The nanobody covers a patch of helices, strands and loops on its target, an isochorismatase-like domain-containing protein, where charged and polar side chains mingle with hydrophobic ones. Every structure and binding effect described here is computed rather than measured.

Target sequence: MLLDVANSTLVIVDVQEKLAPVIHQRDQLIARMRWLGEIAHELDVCTLVTEQYPKGLGISVDDLSAVIENARVVEKLHFSAWQEPMFKDVITQQGKKQVVLMGMEAHVCILQTAHDLKQAGYHVFVVEDAVGSRRESDKQTALARLRQLDIHIVSSEMVAYEWLHQSGTDTFRHITKNWIRG

Starting nanobody: QLQLQESGPGLVKPSETLSLTCTVSGGSISSRGYLWGWIRQPPGKGLEWIGHIEAKGHAAYNPSLENRVTISVDTSKNQFSLKLSSVTAADTAVYYCARASNRATSYLEFDYRGQGTLVTVSS

Structure prediction before any mutation:
Amino acid sequence: MLLDVANSTLVIVDVQEKLAPVIHQRDQLIARMRWLGEIAHELDVCTLVTEQYPKGLGISVDDLSAVIENARVVEKLHFSAWQEPMFKDVITQQGKKQVVLMGMEAHVCILQTAHDLKQAGYHVFVVEDAVGSRRESDKQTALARLRQLDIHIVSSEMVAYEWLHQSGTDTFRHITKNWIRG
Amino acid sequence: QLQLQESGPGLVKPSETLSLTCTVSGGSISSRGYLWGWIRQPPGKGLEWIGHIEAKGHAAYNPSLENRVTISVDTSKNQFSLKLSSVTAADTAVYYCARASNRATSYLEFDYRGQGTLVTVSS
């Protein structure tokens, strides 16, 4: 199944001040999250953001502030975002069937959120170049398990091109000029 | 200082559409990081969230009302509006417009609220 821009919600999981610094390849991952989050905004794909216990772990990192300001932010204590009543309400209200996941940690909140969303009937896509864990081995084990659960593993550029669908449009030229070729 | 003011008819007949406008002054409805919402309080009852809208036009609604409610935004007039169709006596309430942070922890958490306007549904 390919992503449909009209049927997608972007979810950024727990990219927080006290968690992000310990994540393997942090800077590269946050750069990809910002890149795809900006494209999602340009294409009118709604973005939801989760923050795990922000009183203890801080709020989302400043590097994502522009993306966060265009999003709905939901605090959680469950590792699976789906188990938080407010998150379940907000994502259900989008009326979309495809969920694109980015963030951290791949083997904890990403894995459990993806599992629960799949079980709830969503088509789930995990962006492998925009998820991270403290240890690379935990990320790779999580991605392998997600594949076994029929969760789609994609790259950020795959997401952008599937949303764009065709070349030669004004939208395609705008996005490629400002994010892909620039 | 940011101020929100509701306007619209105070009396609506059953089966008709309730229509209210919220005028925002002392700030911009296009400011990022905010949701622009409608809430109501029926006589003798607690507050009920109706819905909210982002400046770009993305709206969300209380599931119990979503078939009858439309919220829209007009950034050029610095206003947002509520339409609630097919009203009954149960829709009699004080209606408030409100601004919430995109970080609000509940639908009824807001940092600014209008004075409220009573709308009565009666023949």

Each mutant carries one swap in the binder and faces the incumbent, the best design so far. The starting nanobody holds that place first.

## Mutant 1: R103Y

In CDR3, binder R103 forms a salt bridge with target E51 and rests against target I59 and V73. Does R103Y improve recognition of the target?

Result: No, predicted recognition worsens, so the incumbent stays. The mutant has no reliable modelled placement, but tyrosine lacks a positive charge and presumably forfeits the pairing with target E51.

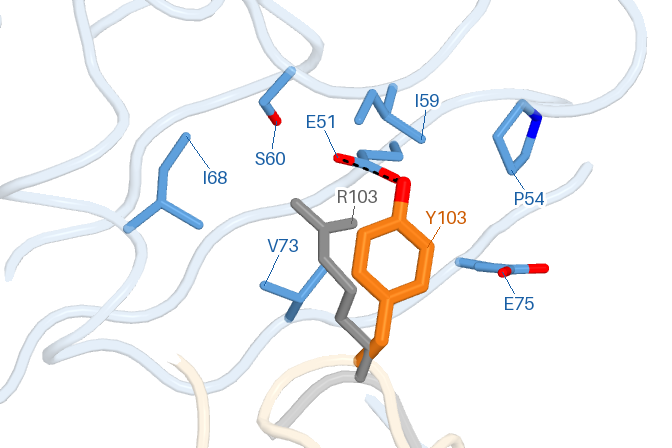
R103Y, with the old side chain gray, the new one orange, and target residues including E51, I59 and V73 blue. Only one of the repeated predictions is pictured each time, with dashes for its possible hydrogen bonds; the discussion ignores those that don't recur across predictions.

## Mutant 2: N102V

Binder N102, also in CDR3, hydrogen-bonds to the backbone of target I68 and A71, while its own backbone bonds to target R72 and V73. What happens to binding with N102V?

Result: Predicted binding gets weaker, and we keep asparagine. The new contacts are uncertain, though valine's branched hydrocarbon side chain cannot replace the amide's hydrogen bonds, a likely cost.

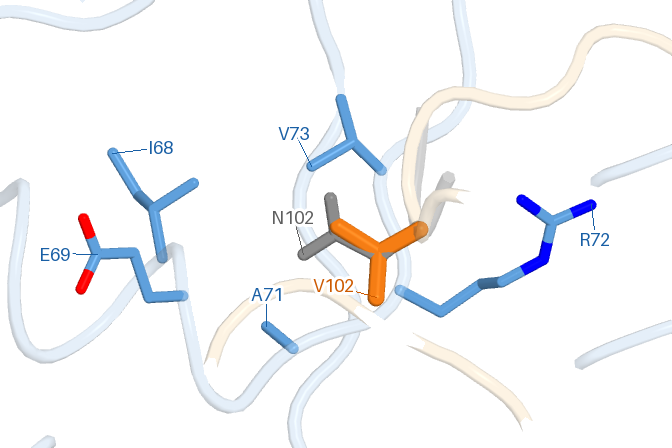
N102V beside target I68, A71, R72 and V73.

## Mutant 3: H58Y

In CDR2, binder H58 lies against target C46. What would you say H58Y does to the interaction?

Result: Nothing notable; the modelled interaction holds, and histidine stays. Tyrosine still meets target C46 and also reaches R72, V90 and Q94. The contacts do not explain why this wider reach brings no gain.

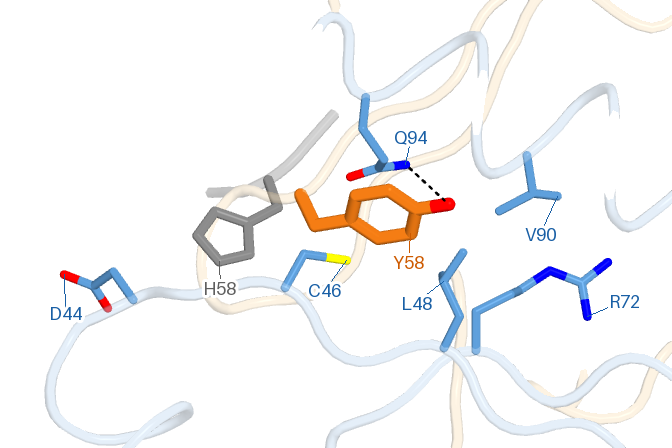
H58Y among target C46, R72, V90 and Q94.

## Mutant 4: Y107P

Binder Y107 in CDR3 leans on target M86. Does Y107P damage binding?

Result: It does; predicted binding suffers, and the swap is dropped. No dependable bound arrangement emerges. Proline removes the aromatic ring and restricts the backbone, and either change could be responsible.

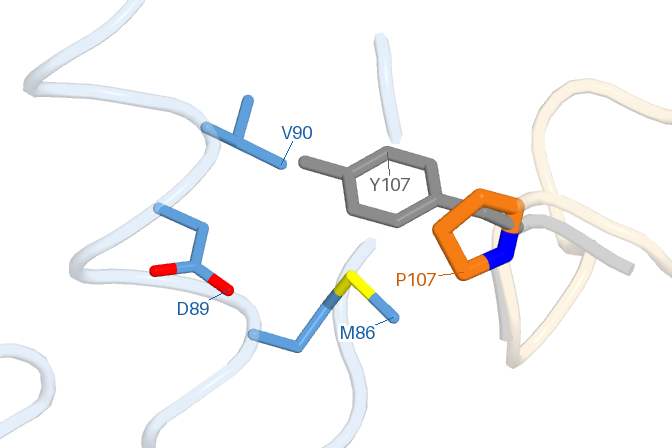
Y107P with target M86, D89 and V90.

## Mutant 5: R103H

Return to binder R103 in CDR3, paired with target E51 and touching target I59 and V73. What do you predict for complex formation with R103H?

Result: Complex formation is predicted to be disfavoured, so arginine remains. The mutant's placement is unresolved. Histidine is shorter and mostly neutral, so this outcome, like tyrosine's, suggests a need for arginine's reach and charge.

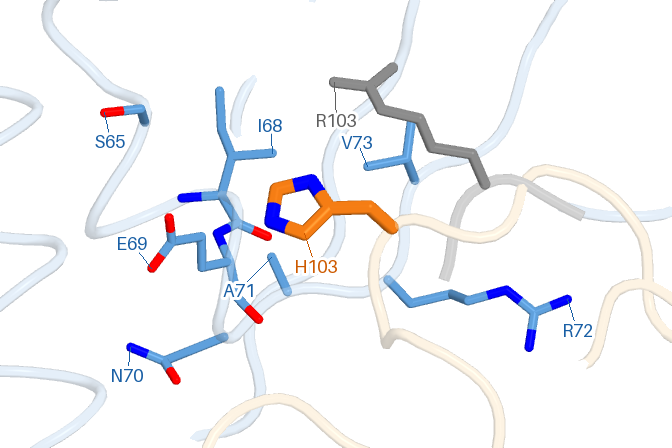
R103H with target residues including I68, N70, R72 and V73.

## Mutant 6: S101D

Binder S101 in CDR3 only grazes target R72. What is your verdict on S101D: a help, a hindrance, or neither?

Result: A predicted hindrance, and serine stays. An acid near arginine sounds attractive, but there is no trustworthy structure to inspect, and the faint original contact explains little. Perhaps aspartate disturbs the loop or is repelled by the target's acidic residues.

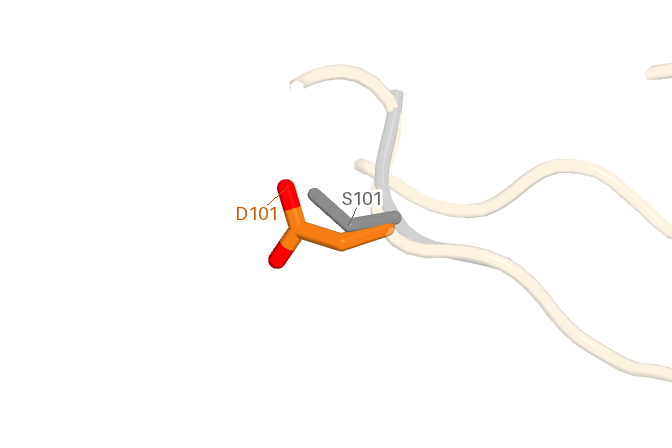
S101D, with no target residue close enough to be drawn.

## Mutant 7: R32I

In CDR1, binder R32 hydrogen-bonds to target N70. Does R32I confer better recognition?

Result: No, computed recognition worsens, and the incumbent stands. The mutant cannot be placed with confidence. Isoleucine's side chain is shorter, uncharged and unable to hydrogen-bond, so it probably sacrifices a useful polar contact.

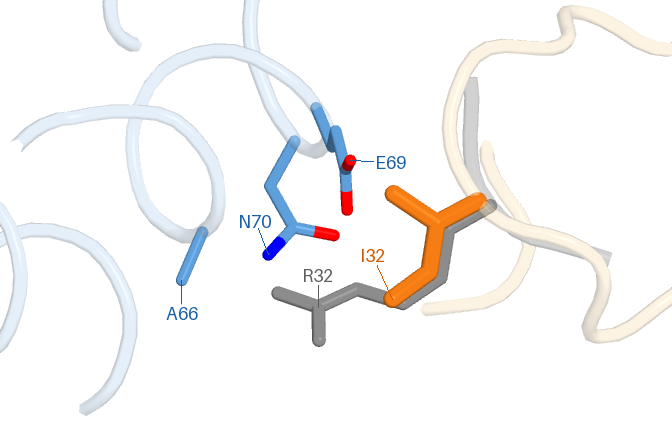
R32I near target A66, E69 and N70.

## Mutant 8: A60I

Binder A60 in CDR2 scarcely reaches target Q93. What happens to binding if we go with A60I?

Result: Predicted binding improves greatly, and this mutant becomes the incumbent. Isoleucine nestles against target R72, V90 and Q93, probably filling space that alanine leaves empty. That packing apparently outweighs the loss of hydrogen bonds from the backbone of binder N102 and A104 to target R72.

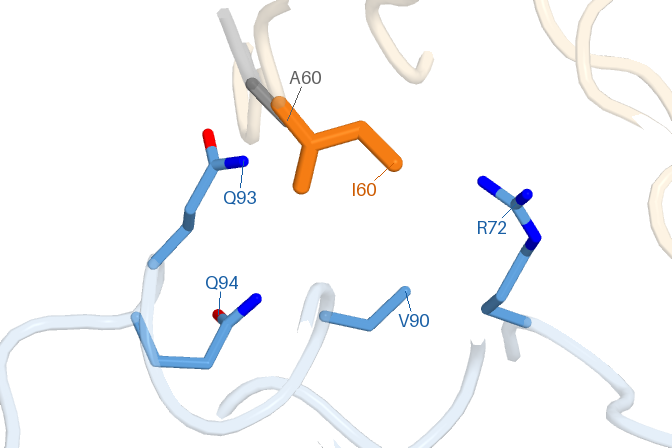
A60I among target R72, V90, Q93 and Q94.

## Mutant 9: G33A

Binder G33 in CDR1 shares a backbone-to-backbone hydrogen bond with target E69. What does G33A do to the interaction?

Result: It loosens the predicted interaction severely, so we keep glycine. No convincing bound structure emerges. The close backbone approach may leave no room for a methyl group, or may require a conformation that only glycine adopts easily.

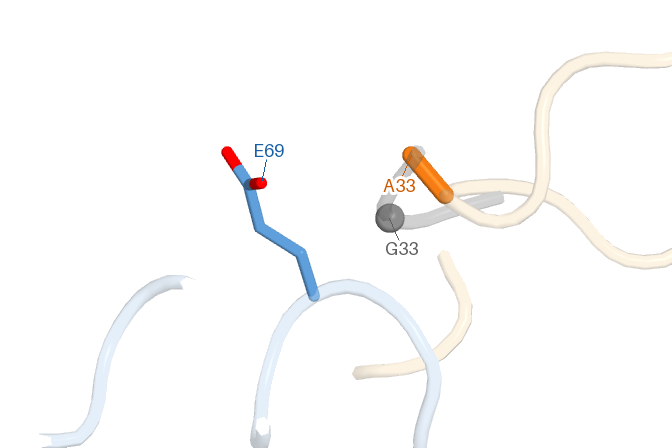
G33A beside target E69.

## Mutant 10: S106T

Binder S106 in CDR3 just brushes target M86. In your assessment, does S106T damage binding?

Result: It doesn't; computed binding is stable, and the incumbent is unchanged. Threonine makes similarly faint contact with target M86, so its extra methyl group seems to find little to do.

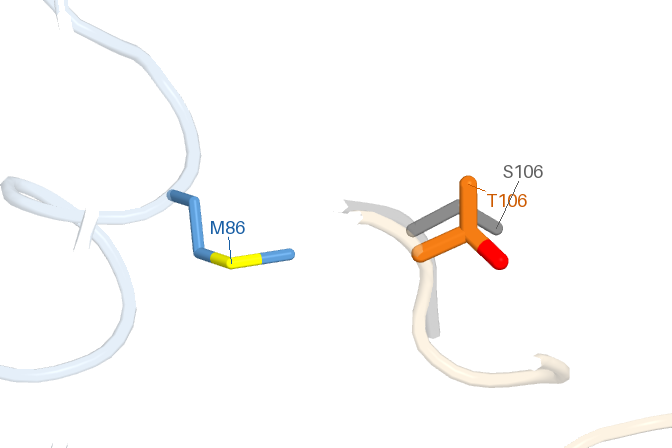
S106T near target M86.

## Mutant 11: Y61T

Binder Y61 in CDR2 hydrogen-bonds to target Q93 through its backbone. How do you expect Y61T to affect complex formation?

Result: Complex formation is predicted to be favoured, and Y61T joins A60I in the incumbent. Threonine keeps the backbone bond and adds a side-chain hydrogen bond to target Q93. Its hydroxyl, held close to the backbone, likely explains the gain, even though binder K56 loses a hydrogen bond to the backbone of target H41, and binder H58 loses one to target D44.

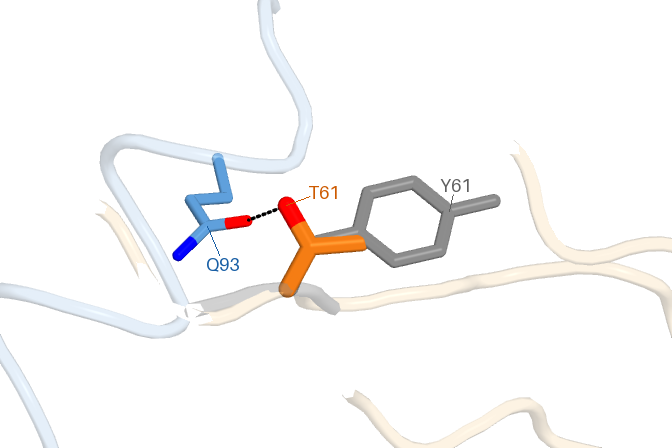
Y61T beside target Q93.

## Mutant 12: K56S

Binder K56 in CDR2 rests on target H41 and forms a salt bridge with target D44. Is K56S a help, a hindrance, or neither?

Result: A large predicted hindrance, so lysine stays. Serine makes no lasting target contact, and binder I60 also loses its packing against target R72. Lysine's length and charge appear to anchor this part of the loop.

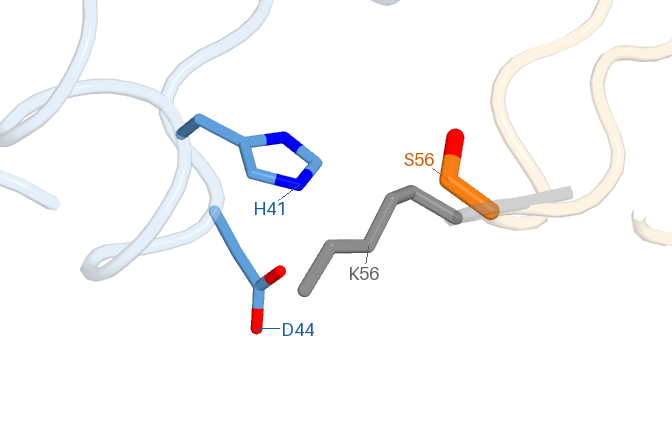
K56S with target H41 and D44.

## Mutant 13: E54M

Binder E54 in CDR2 makes only glancing contact with target C46, N70 and R72. Does E54M improve recognition?

Result: Yes, predicted recognition improves, and E54M is carried forward with A60I/Y61T. Methionine settles against target N70, A71 and R72, and binder K56 regains its hydrogen bond to the backbone of target H41. A flexible, nonpolar chain probably fits here without the cost of stripping water from a carboxylate.

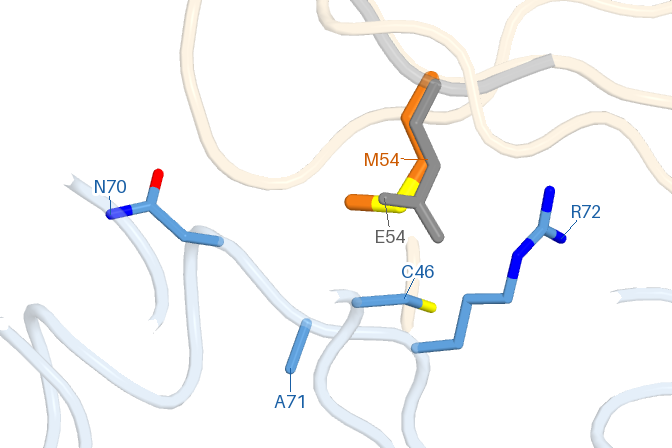
E54M among target C46, N70, A71 and R72.

## Mutant 14: N102M

In the incumbent's CDR3, N102 still hydrogen-bonds to the backbone of target I68 and A71, and pairs backbones with target V73. What happens to binding with N102M?

Result: Predicted binding gets much weaker, and asparagine stays. Methionine touches target N70 and A71, and its backbone bonds to target R72 and V73, but the side-chain hydrogen bonds vanish. Binder M54, K56 and I60 also lose packing against target A71, H41 and R72, respectively. Together with the valine outcome, this suggests that hydrophobic contact cannot replace the amide.

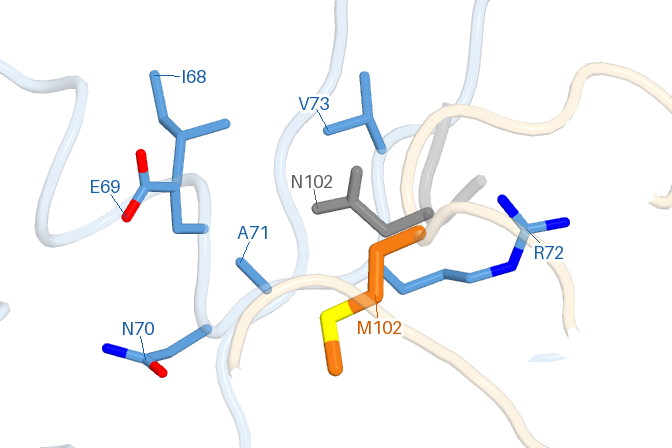
N102M along the target stretch from I68 to V73.

## Mutant 15: A104L

Binder A104 in CDR3 lightly touches target V73 and M86. What would you say A104L does to the interaction?

Result: Nothing notable; the predicted interaction holds, and we keep alanine. Leucine presses against target R72, V74 and M86 and forms a backbone-to-backbone hydrogen bond with target V73. Binder H52 gains packing against target R72, and binder H58 a hydrogen bond to target D44. However, binder R32 and K56 lose their salt bridges to target E69 and D44, respectively, which may cancel the gains.

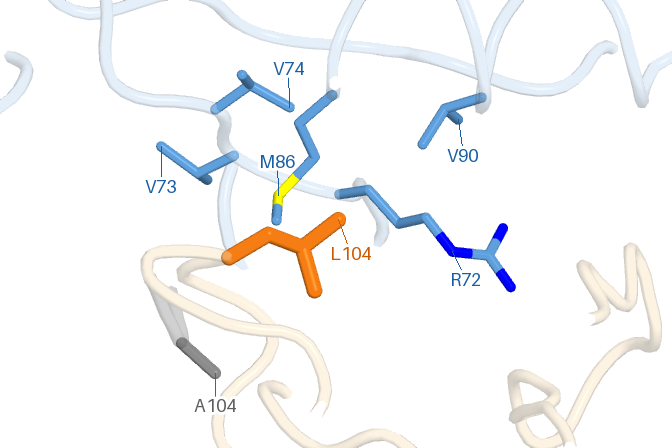
A104L with target R72, V73, V74 and M86.

## What the target wants

The best design overall is E54M/A60I/Y61T. It is predicted to bind far better than the starting nanobody, and its interface is modelled with confidence.

Final nanobody: QLQLQESGPGLVKPSETLSLTCTVSGGSISSRGYLWGWIRQPPGKGLEWIGHIMAKGHAITNPSLENRVTISVDTSKNQFSLKLSSVTAADTAVYYCARASNRATSYLEFDYRGQGTLVTVSS

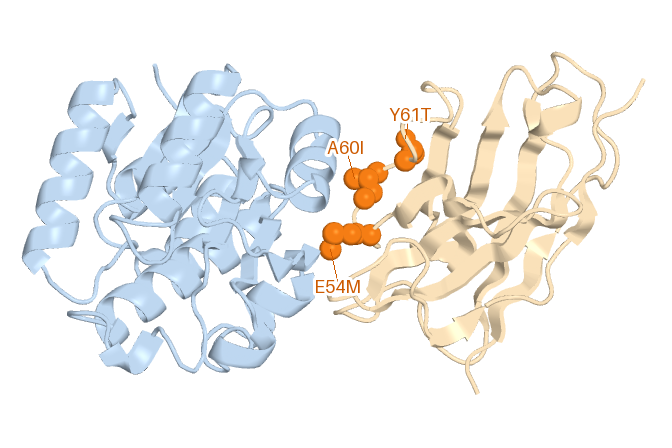
The whole final complex, with the target pale blue, the binder pale orange and the E54M/A60I/Y61T side chains as orange spheres.

In the binder's CDR2, the predictions favour hydrophobic side chains where contact starts out faint: isoleucine at 60 against target R72, V90 and Q93, which gives the largest gain, and methionine at 54 against target N70, A71 and R72. They also favour threonine at 61 to hydrogen-bond with target Q93, and lysine at 56 to pair with target D44.

In CDR3, they favour an amide at 102 for the backbone of target I68 and A71, arginine at 103 for target E51, and tyrosine at 107, which in the final design meets target M86 and hydrogen-bonds to target D89. In CDR1, they favour arginine at 32 and glycine at 33, both of which end up engaging target E69.

The predictions argue against stripping these charges and hydrogen bonds, enlarging binder G33, or placing aspartate at 101 or proline at 107. Extra bulk at binder positions 58, 104 and 106 brings no clear computed benefit, so judge any added contact together with what changes across the rest of the interface.